# Fitting a helical minibinder to cytidine deaminase

The surface that the binder covers on bacterial cytidine deaminase is built mostly from loops and short stretches of helix. It mixes aromatic rings, prolines and cysteines with small residues and a few charged side chains. The binder is an 84-residue helical miniprotein.

Target sequence: MTNDELLREAEKAAENSYCKYSHFRVGAALLCADGSVFRGCNIENSSYSLTNCAERTAIFKAVSEGVREFSAIAIVGGDGDLSSPCYPCGACLQVMSEFCGGDLRIILTDGEHTLDELMPARFRL

Starting binder sequence: GKEELKELLLNQDKLAELVKGASEEEVRKIVEEGLELAKKYGISKEIVSYFLMNIYFAVTYLMRKRGLKPEQNKFILEKIKEYQ

Folding the sequences together gives this model.
């Protein structure tokens, strides 16, 4: 699966966004090592702490199915067109670091990044 | 008091509301005031780490609509490293 194909899967996911509070749609497509793809969209809540970003929705779906090996995630977002890059928030980066190595490819509309490039700090207890 | 401060420092929704619409300088002041109060009341390093991470999560969430990268929050990241 090419980066452009994975971005198109993320665009499809964004169509289902539940974003009544921000009006900002986000879609994510998680590529697993076995070639399967899990899509997620943002699912907002009136309580900020209960909001799920698209990235977390996709990751939790895959993990709940027993998948533990991921190679890439594509992310798109916007309040209209989806052409501007939509960088993951710190919480989503933290969740990615729980299940993925620093070499996880993060595919945005501005190109390919790695988890290590985007996450300079990690929360550890 | 100390227990009220702990509740505020750990309250994700209140912290997100505090930084909503805040400028980078206003966020810095919120963090600096929180750290000063935590020092004054002897708040544990662990609770301070939660406070810093929750501010970082909220700020980066609010800024993603503007296409900004998470590393542009260097001040908060430096403080997180300090308390880890």
């Amino acid at each position: 699966m090419t980066n452009d194909e994975l971005l198109r899967e993320a665009e499809k996911a964004a169509e289902n966004s539940y974003c009544k509070y921000s009006h900002f749609r986000v879609g994510a497509a998680l590529l697993c090592a076995d070639g399967s793809v899990f899509r997620g969209c943002n699912i907002e809540n009136s309580s900020y702490s209960l909001t799920n970003c698209a990235e977390r929705t996709a990751i939790f779906k895959a993990v709940s199915e027993g998948v533990r090996e991921f190679s890439a995630i594509a992310i798109v977002g916007g309040d209209g067109d989806l052409s501007s890059p939509c960088y993951p928030c710190g919480a989503c980066l933290q969740v990615m670091s729980e299940f993925c190595g620093g070499d996880l490819r993060i595919i945005l509309t501005d190109g390919e990044h790695t988890l290590d490039e985007l996450m300079p700090a990690r929360f550890r207890l | 008091g100390k227990e009220e401060l702990k509740e505020l420092l750990l309250n994700q929704d209140k912290l997100a509301e505090l930084v909503k619409g805040a400028s980078e300088e206003e966020v810095r002041k919120i963090v600096e005031e929180g750290l000063e109060l935590a020092k004054k009341y002897g708040i544990s390093k662990e609770i301070v780490s939660y406070f810093l991470m929750n501010i970082y999560f909220a700020v980066t969430y609010l800024m993603r609509k503007r296409g900004l990268k998470p590393e542009q929050n260097k001040f908060i990241l430096e403080k997180i490293k300090e308390y880890q």

All structures and binding outcomes described here are computed predictions rather than measurements. Each variant is compared with the parent, meaning the best design up to that point. Mutations are always in the binder, and target residues are identified as such. The first parent is the starting design, which has no reliably predicted position on the target.

## 1. p.Gln12Ile + p.Phe57Asn + p.Ile80Trp

With p.Gln12Ile + p.Phe57Asn + p.Ile80Trp, predicted binding is weaker. Helix 2 exchanges an amide for a branched hydrocarbon, helix 4 trades an aromatic ring for a small polar group, and helix 5 gains a bulky indole. Neither design is placed with confidence, so contacts cannot explain the decline, and no single mutation can be blamed.

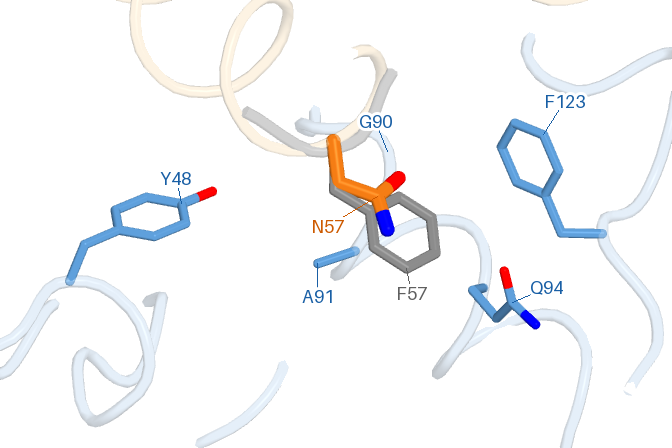
The p.Phe57Asn site, with the old side chain gray, the new one orange, and target Tyr48, Gly90, Ala91, Gln94 and Phe123 blue. Here and below, any dashes link polar atoms that lie close in one sampled model; the discussion ignores those that don't recur across predictions.

## 2. p.Asp13Glu + p.Tyr50Asp + p.Ala58Leu

The combination p.Asp13Glu + p.Tyr50Asp + p.Ala58Leu is predicted to diminish binding. The acidic side chain in helix 2 grows by one methylene, while helix 4 exchanges a ring for a carboxylate and a methyl for a larger aliphatic group. The binder's placement remains uncertain, leaving the cause unresolved.

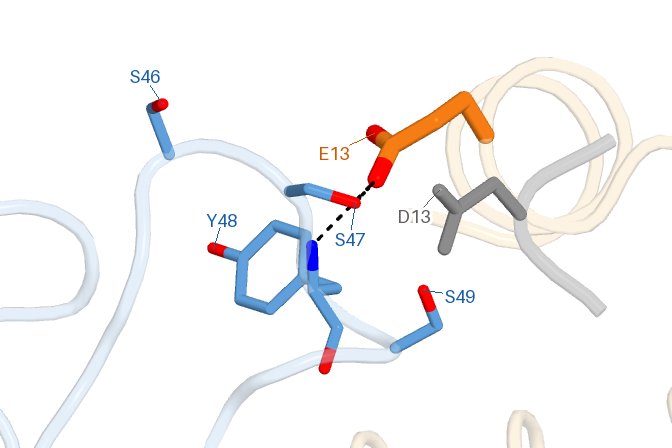
The p.Asp13Glu site with target Ser46, Ser47, Tyr48 and Ser49.

## 3. p.Phe57Val

On its own, p.Phe57Val weakens predicted binding. Valine is hydrophobic, but it is smaller than phenylalanine and less suited to a helix. Both variants that remove this ring from helix 4 fare worse, which suggests that its broad surface is useful, although there are no dependable contacts to compare.

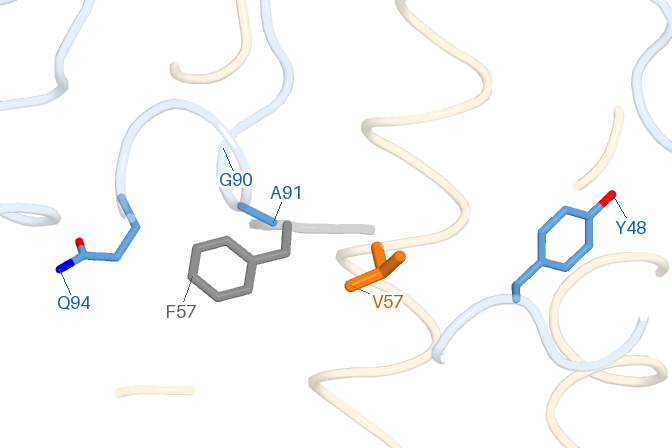
The p.Phe57Val site beside target Tyr48, Gly90, Ala91 and Gln94.

## 4. p.Asp13Met

Predicted binding is weaker after p.Asp13Met. A short carboxylate in helix 2, well suited to accepting hydrogen bonds, becomes a long nonpolar thioether. The position may prefer a polar group, but without a trustworthy model of the complex this is an inference from chemistry alone. The starting design remains the parent.

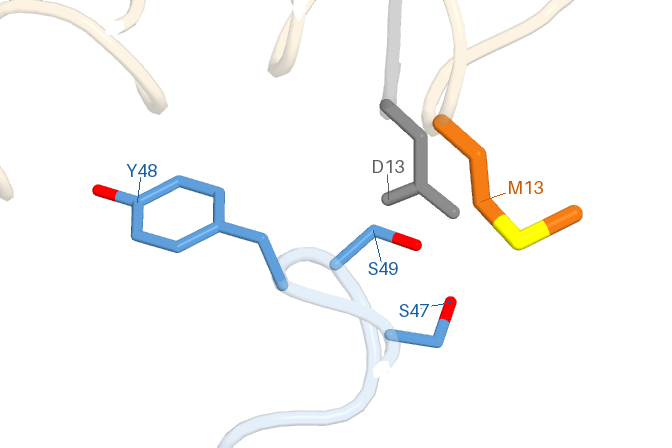
The p.Asp13Met site with target Ser47, Tyr48 and Ser49.

## 5. p.Met53Phe + p.Lys65His + p.Leu68Lys

Together, p.Met53Phe + p.Lys65His + p.Leu68Lys are predicted to boost binding greatly. The binder now takes up a well-defined position. In helix 4, Phe53 lies against target Ala121, Arg122 and Phe123, and His65 meets target Phe24. Lys68, in the following loop, only grazes target Tyr87.

Two flexible chains about three helical turns apart have become rings, each beside an aromatic target residue. They plausibly anchor the helix at two points, though the three mutations cannot be credited separately. All three are carried forward in the new parent.

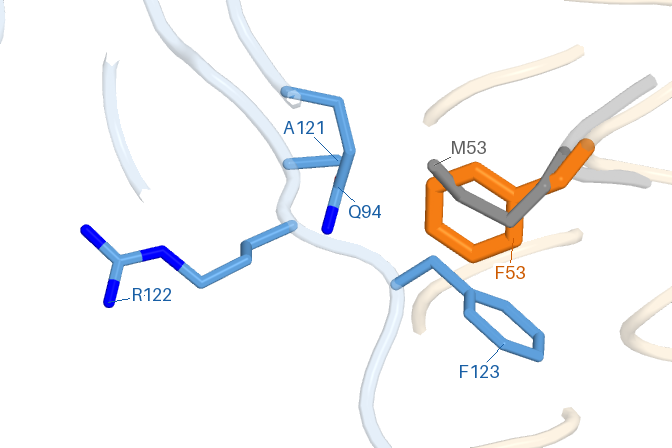
The p.Met53Phe site with target Gln94, Ala121, Arg122 and Phe123.

## 6. p.Thr60Ser

The mutation p.Thr60Ser makes predicted binding much weaker. Thr60, in helix 4, rests against target Cys89 and hydrogen-bonds to the backbone of target Gly90. Serine preserves both interactions, but binder Pro70 loses contact with target Pro120. Threonine's extra methyl group may fill space or restrain the hydroxyl in a way that helps seat the binder. The hydrogen bond alone appears insufficient.

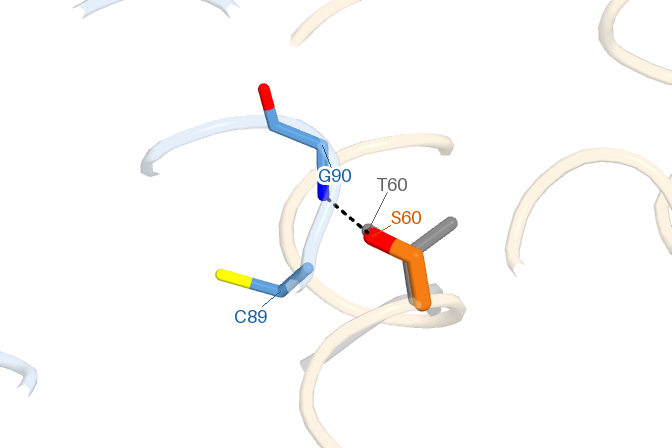
The p.Thr60Ser site beside target Cys89 and Gly90.

## 7. p.Ala16Gly + p.Tyr50Phe + p.Phe53Leu

Predicted binding falls sharply with p.Ala16Gly + p.Tyr50Phe + p.Phe53Leu. In the parent, Ala16 touches target Tyr48, Tyr50 meets target Phe123, and Phe53 spans target Ala121 to Phe123. The variant can no longer be placed reliably. Each mutation removes something from a contacting residue (a methyl, a hydroxyl or an aromatic face), and glycine may also loosen helix 2. Any of these could contribute.

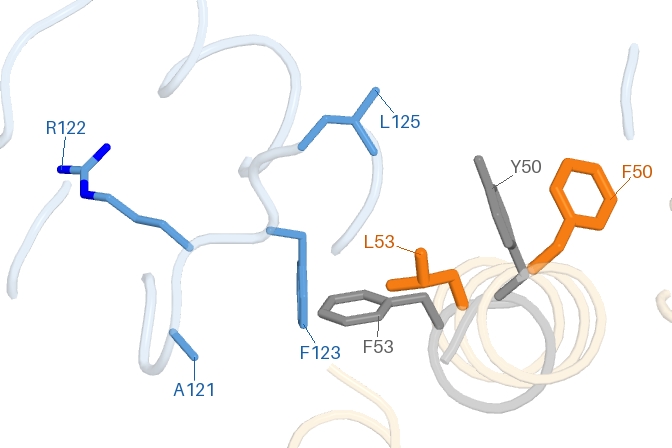
The p.Phe53Leu and p.Tyr50Phe sites with target Ala121, Arg122, Phe123 and Leu125.

## 8. p.Ala16Asn

With p.Ala16Asn, predicted binding is much weaker. Alanine's methyl group sits against target Tyr48, whereas the asparagine variant has no settled position. A larger, polar amide probably fits poorly beside that ring. Asparagine also favors helices less than alanine does, a drawback it shares with the glycine in variant 7.

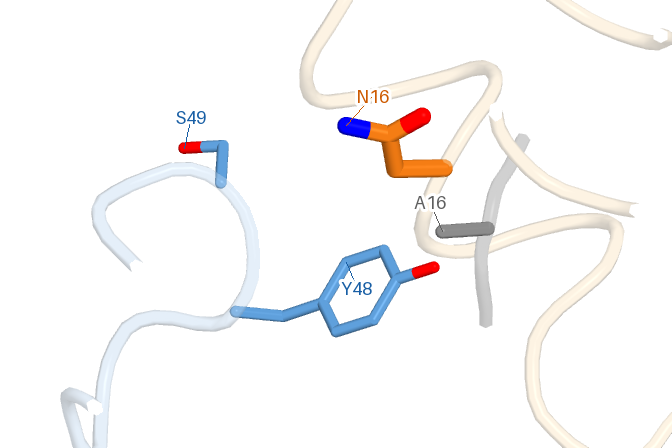
The p.Ala16Asn site next to target Tyr48 and Ser49.

## 9. p.Glu46Ile + p.Tyr56Arg + p.Ala58Phe

The set p.Glu46Ile + p.Tyr56Arg + p.Ala58Phe is predicted to diminish binding greatly. In the parent's helix 4, Glu46 just reaches target Leu125, Tyr56 covers target Gly90, and Ala58 both touches target Tyr48 and hydrogen-bonds to it through the binder backbone. The variant's placement is uncertain. Arginine may be a poor substitute for a ring lying over glycine, and phenylalanine may crowd target Tyr48, but neither effect is isolated.

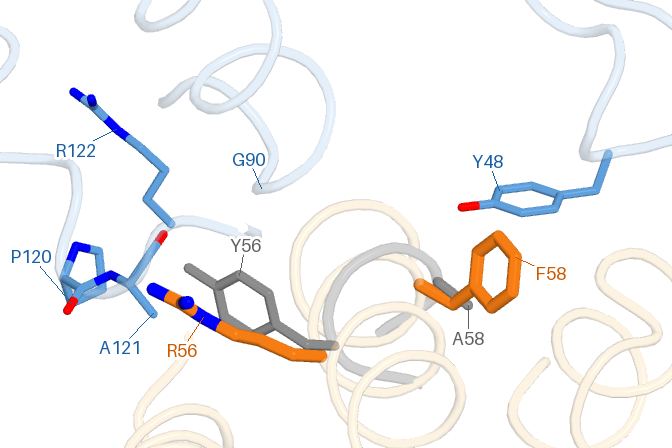
The p.Tyr56Arg and p.Ala58Phe sites, superimposed on the parent's pose, with target Tyr48, Gly90, Pro120, Ala121 and Arg122.

## 10. p.Glu71Gly

Predicted binding is stronger with p.Glu71Gly. Glu71, in the loop between helices 4 and 5, lies against target Pro120, while glycine makes only a glancing contact there. Reduced contact does not itself explain the gain. Glycine may let the loop turn more comfortably, or it may avoid the cost of holding a charge beside a nonpolar ring. This variant becomes the parent.

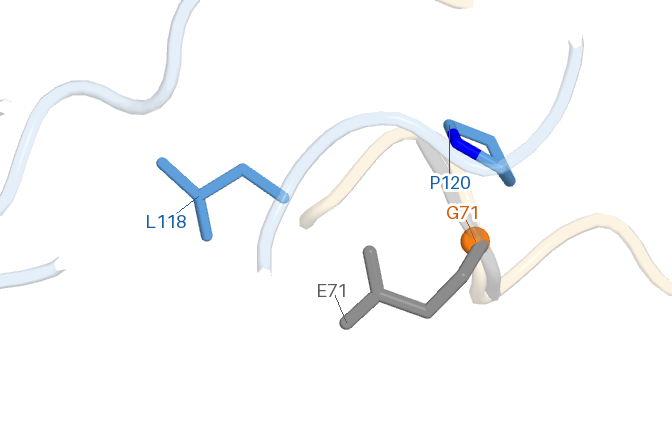
The p.Glu71Gly site with target Leu118 and Pro120.

## 11. p.Arg64Lys

After p.Arg64Lys, predicted binding is far weaker. Arg64, in helix 4, forms a salt bridge with target Glu55, hydrogen-bonds to the backbone of target Tyr87, and lies along target Tyr87 and Pro88. Lysine keeps the salt bridge and touches target Val26, Cys86 and Tyr87, but loses the backbone hydrogen bond. Binder Tyr56 and Pro70 also separate from target Pro120, and Pro70 from target Cys89.

Positive charge therefore seems insufficient. Arginine's flat guanidinium group can engage several acceptors at once, which may be what this site requires.

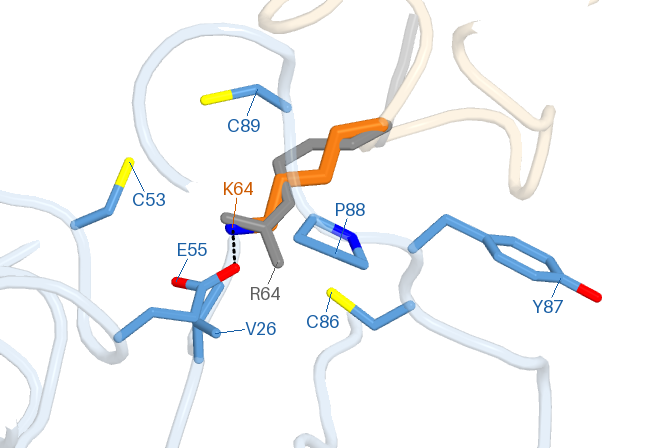
The p.Arg64Lys site among target Val26, Glu55, Cys86, Tyr87, Pro88 and Cys89.

## 12. p.Thr60Ala

The mutation p.Thr60Ala greatly diminishes predicted binding. Alanine lacks the hydroxyl that can bond to the backbone of target Gly90 and offers less surface to target Cys89, and the complex loses its defined arrangement. Taken with the serine variant, this suggests that both branches of threonine matter.

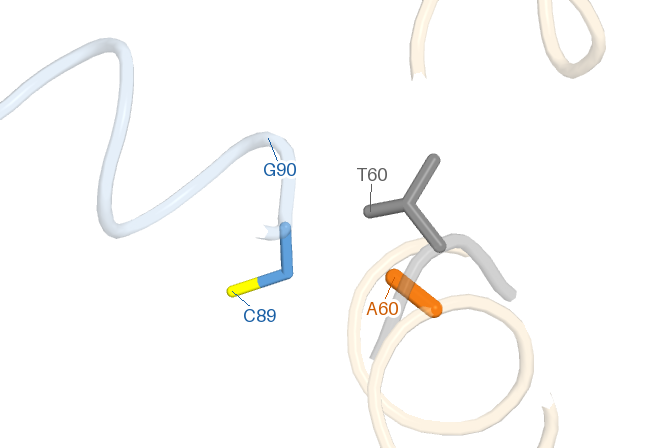
The p.Thr60Ala site beside target Cys89 and Gly90.

## 13. p.Tyr50Leu + p.His65Tyr + p.Pro70Asn

For p.Tyr50Leu + p.His65Tyr + p.Pro70Asn, predicted binding is much weaker. Leu50 still meets target Phe123, and Tyr65 retains target Phe24 while adding target Ser22. Asn70, however, keeps none of proline's contacts with target Cys89, Leu93 and Pro120. Elsewhere, Tyr61 gains contact with target Cys89 and Arg64 with target Val26, while Ala58 stops packing against target Tyr48. Losing the loop's nonpolar contacts is a plausible cause, although the other two mutations may share responsibility.

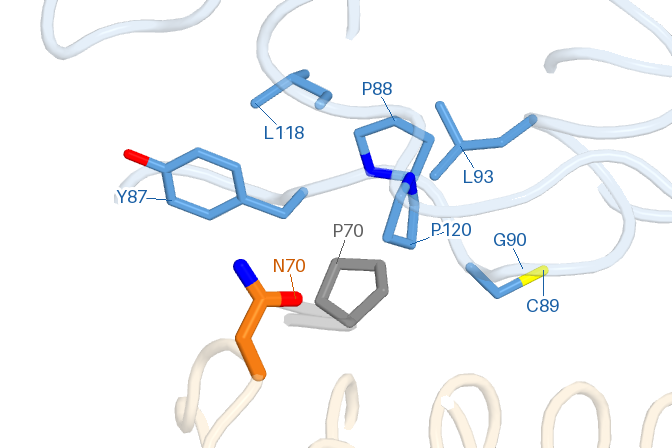
The p.Pro70Asn site with target Tyr87 to Gly90, Leu93, Leu118 and Pro120.

## 14. p.Pro70Ile

A large drop in predicted binding follows p.Pro70Ile. Isoleucine touches target Cys89, Leu93 and Pro120 just as proline does, yet binder Tyr56 loses contact with target Pro120. Hydrophobicity alone thus appears unable to replace proline. Its ring restricts the backbone and may hold the loop in a useful shape, something neither isoleucine nor asparagine can do in the same way.

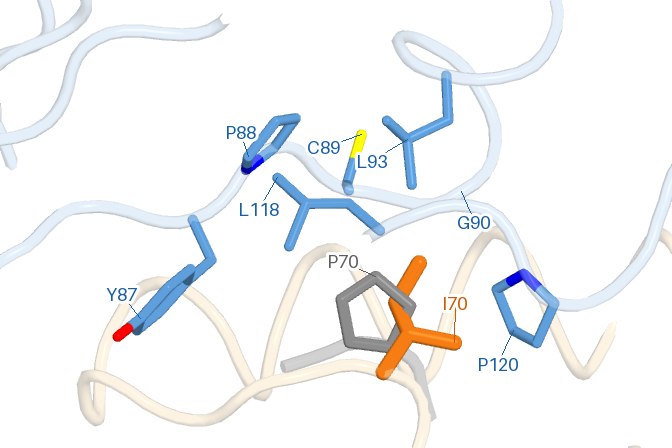
The p.Pro70Ile site with target Tyr87 to Gly90, Leu93, Leu118 and Pro120.

## 15. p.Met63Glu

The mutation p.Met63Glu is predicted to boost binding. Neither side chain at this helix 4 position makes lasting contact with the target. Thr60 gains packing against target Gly90, while Ala58 loses its packing against target Tyr48 and Pro70 against target Cys89. These shifts do not clearly explain the gain. The effect is probably indirect, perhaps because glutamate is better solvated or adjusts the helix and adjoining loop. Glu63 is carried forward in the new parent.

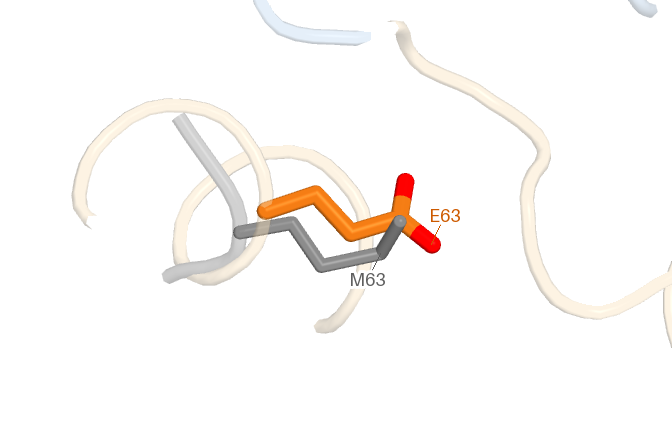
The p.Met63Glu site, with no target residue near enough to be drawn.

## 16. p.Leu77Gly

Predicted binding is far weaker with p.Leu77Gly. Leu77 extends from helix 5 to target Pro120, a contact that glycine cannot maintain. Binder Pro70 also leaves target Pro120 and gains target Tyr87, and Thr60 loses its packing against target Gly90. Removing the side chain probably opens a gap and makes the helix more flexible, disturbing the neighboring interface.

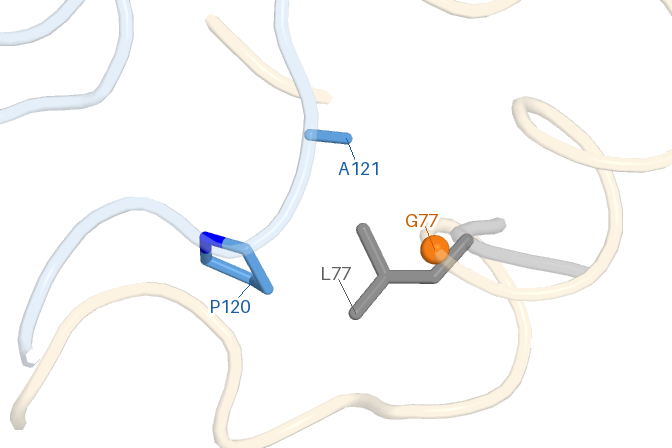
The p.Leu77Gly site near target Pro120 and Ala121.

## 17. p.Leu77Ile

With p.Leu77Ile, predicted binding is essentially unchanged. Isoleucine preserves the contact with target Pro120. Set beside the glycine result, this suggests that the position needs nonpolar bulk but tolerates a different branching pattern. With no clear gain, the parent keeps leucine.

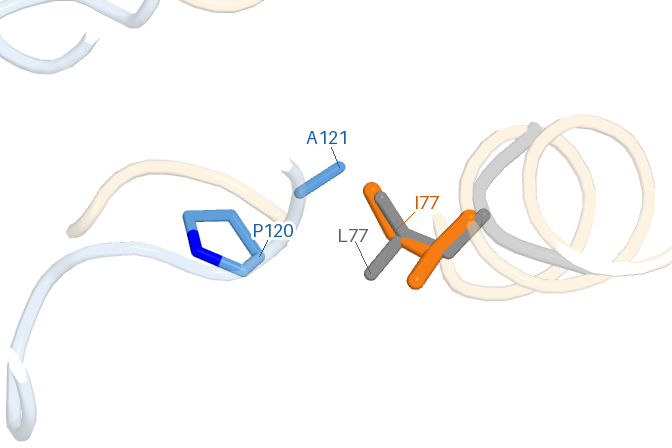
The p.Leu77Ile site near target Pro120 and Ala121.

## 18. p.Asp13Pro + p.Arg64Tyr + p.Leu77Trp

Combining p.Asp13Pro + p.Arg64Tyr + p.Leu77Trp makes predicted binding much weaker. In the parent, Asp13 hydrogen-bonds to target Ser47 and Ser49 and to the backbone of target Tyr48 and Ser49. Arg64 links target Glu55 and Tyr87, and Leu77 meets target Pro120. The variant has no dependable placement. Proline cannot reproduce the aspartate's network, tyrosine lacks the charge for a salt bridge, and tryptophan may be too large, but their separate costs are unknown.

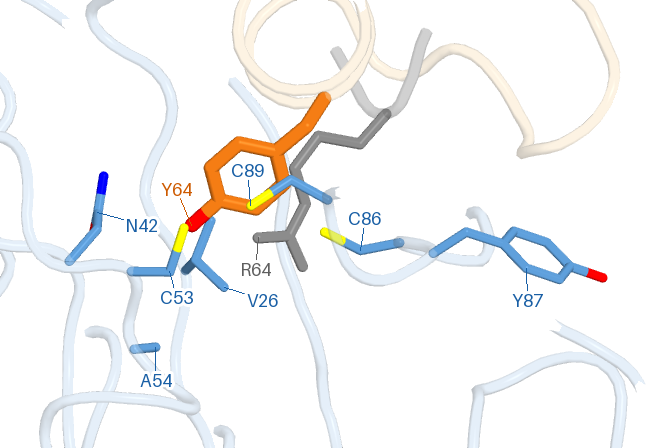
The p.Arg64Tyr site among target Val26, Asn42, Cys53, Ala54, Cys86, Tyr87 and Cys89.

## 19. p.Phe53Ala + p.Arg64Met + p.Gly67Pro

The variant p.Phe53Ala + p.Arg64Met + p.Gly67Pro is predicted to diminish binding greatly, and its position on the target is unresolved. Alanine removes the ring that covers target Ala121 to Phe123, and methionine cannot pair with target Glu55. Gly67 only brushes target Pro85 and Tyr87, but proline there may distort the loop. Any of the three could account for the loss, and the parent is retained.

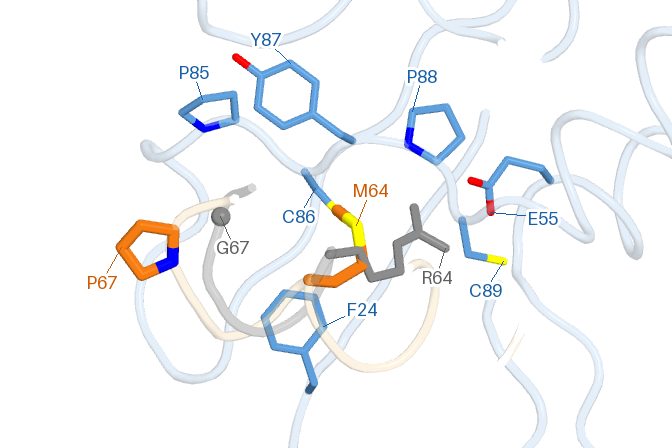
The p.Arg64Met and p.Gly67Pro sites, superimposed on the parent's pose, with target Phe24, Glu55 and Pro85 to Cys89.

## The resulting design

The best design overall is variant 15, which carries p.Met53Phe + p.Met63Glu + p.Lys65His + p.Leu68Lys + p.Glu71Gly. Its predicted binding is far stronger than that of the starting design, and its interface is modelled with confidence.

Final binder sequence: GKEELKELLLNQDKLAELVKGASEEEVRKIVEEGLELAKKYGISKEIVSYFLFNIYFAVTYLERHRGKKPGQNKFILEKIKEYQ

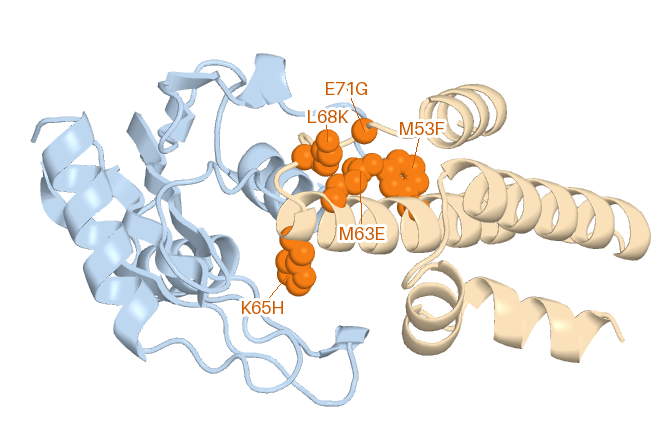
The whole final complex, with the target pale blue, the binder pale orange, and side chains that differ from the start as orange spheres.

## What this target wants from a binder

The predictions favor an interface centered on helix 4 and rich in rings. Tyr50 and Phe53 meet target Phe123, Tyr56 covers target Gly90, Pro120 and Ala121, and Phe57 lies against target Gly90, Ala91 and Gln94. Further along, Tyr61 touches target Tyr48, Cys53 and Cys89, and His65 meets target Phe24. Of these positions, only 57 is tested alone, so the others rest on contacts or combined mutations.

Two polar positions in that helix appear especially exacting. Threonine is favored at 60, against the backbone of target Gly90, and arginine at 64, between target Glu55 and the backbone of target Tyr87. Even serine and lysine, their closest relatives, carry large predicted penalties.

On one flank, helix 2 is best served by a short hydrogen-bond acceptor, Asp13, facing target Ser47 to Ser49, and by the small Ala16 against target Tyr48. On the other, target Pro120 is best matched by Pro70 and an aliphatic residue, leucine or isoleucine, at 77. Glycine at 71 and glutamate at 63 improve predicted binding with little or no direct contact.

The predictions argue against trimming the aromatic residues, replacing the aspartate at 13 with a nonpolar group, or placing poor helix formers at 16 and 77. They also discourage substitutions at 60, 64 and 70, even when the new side chain keeps most of the old contacts.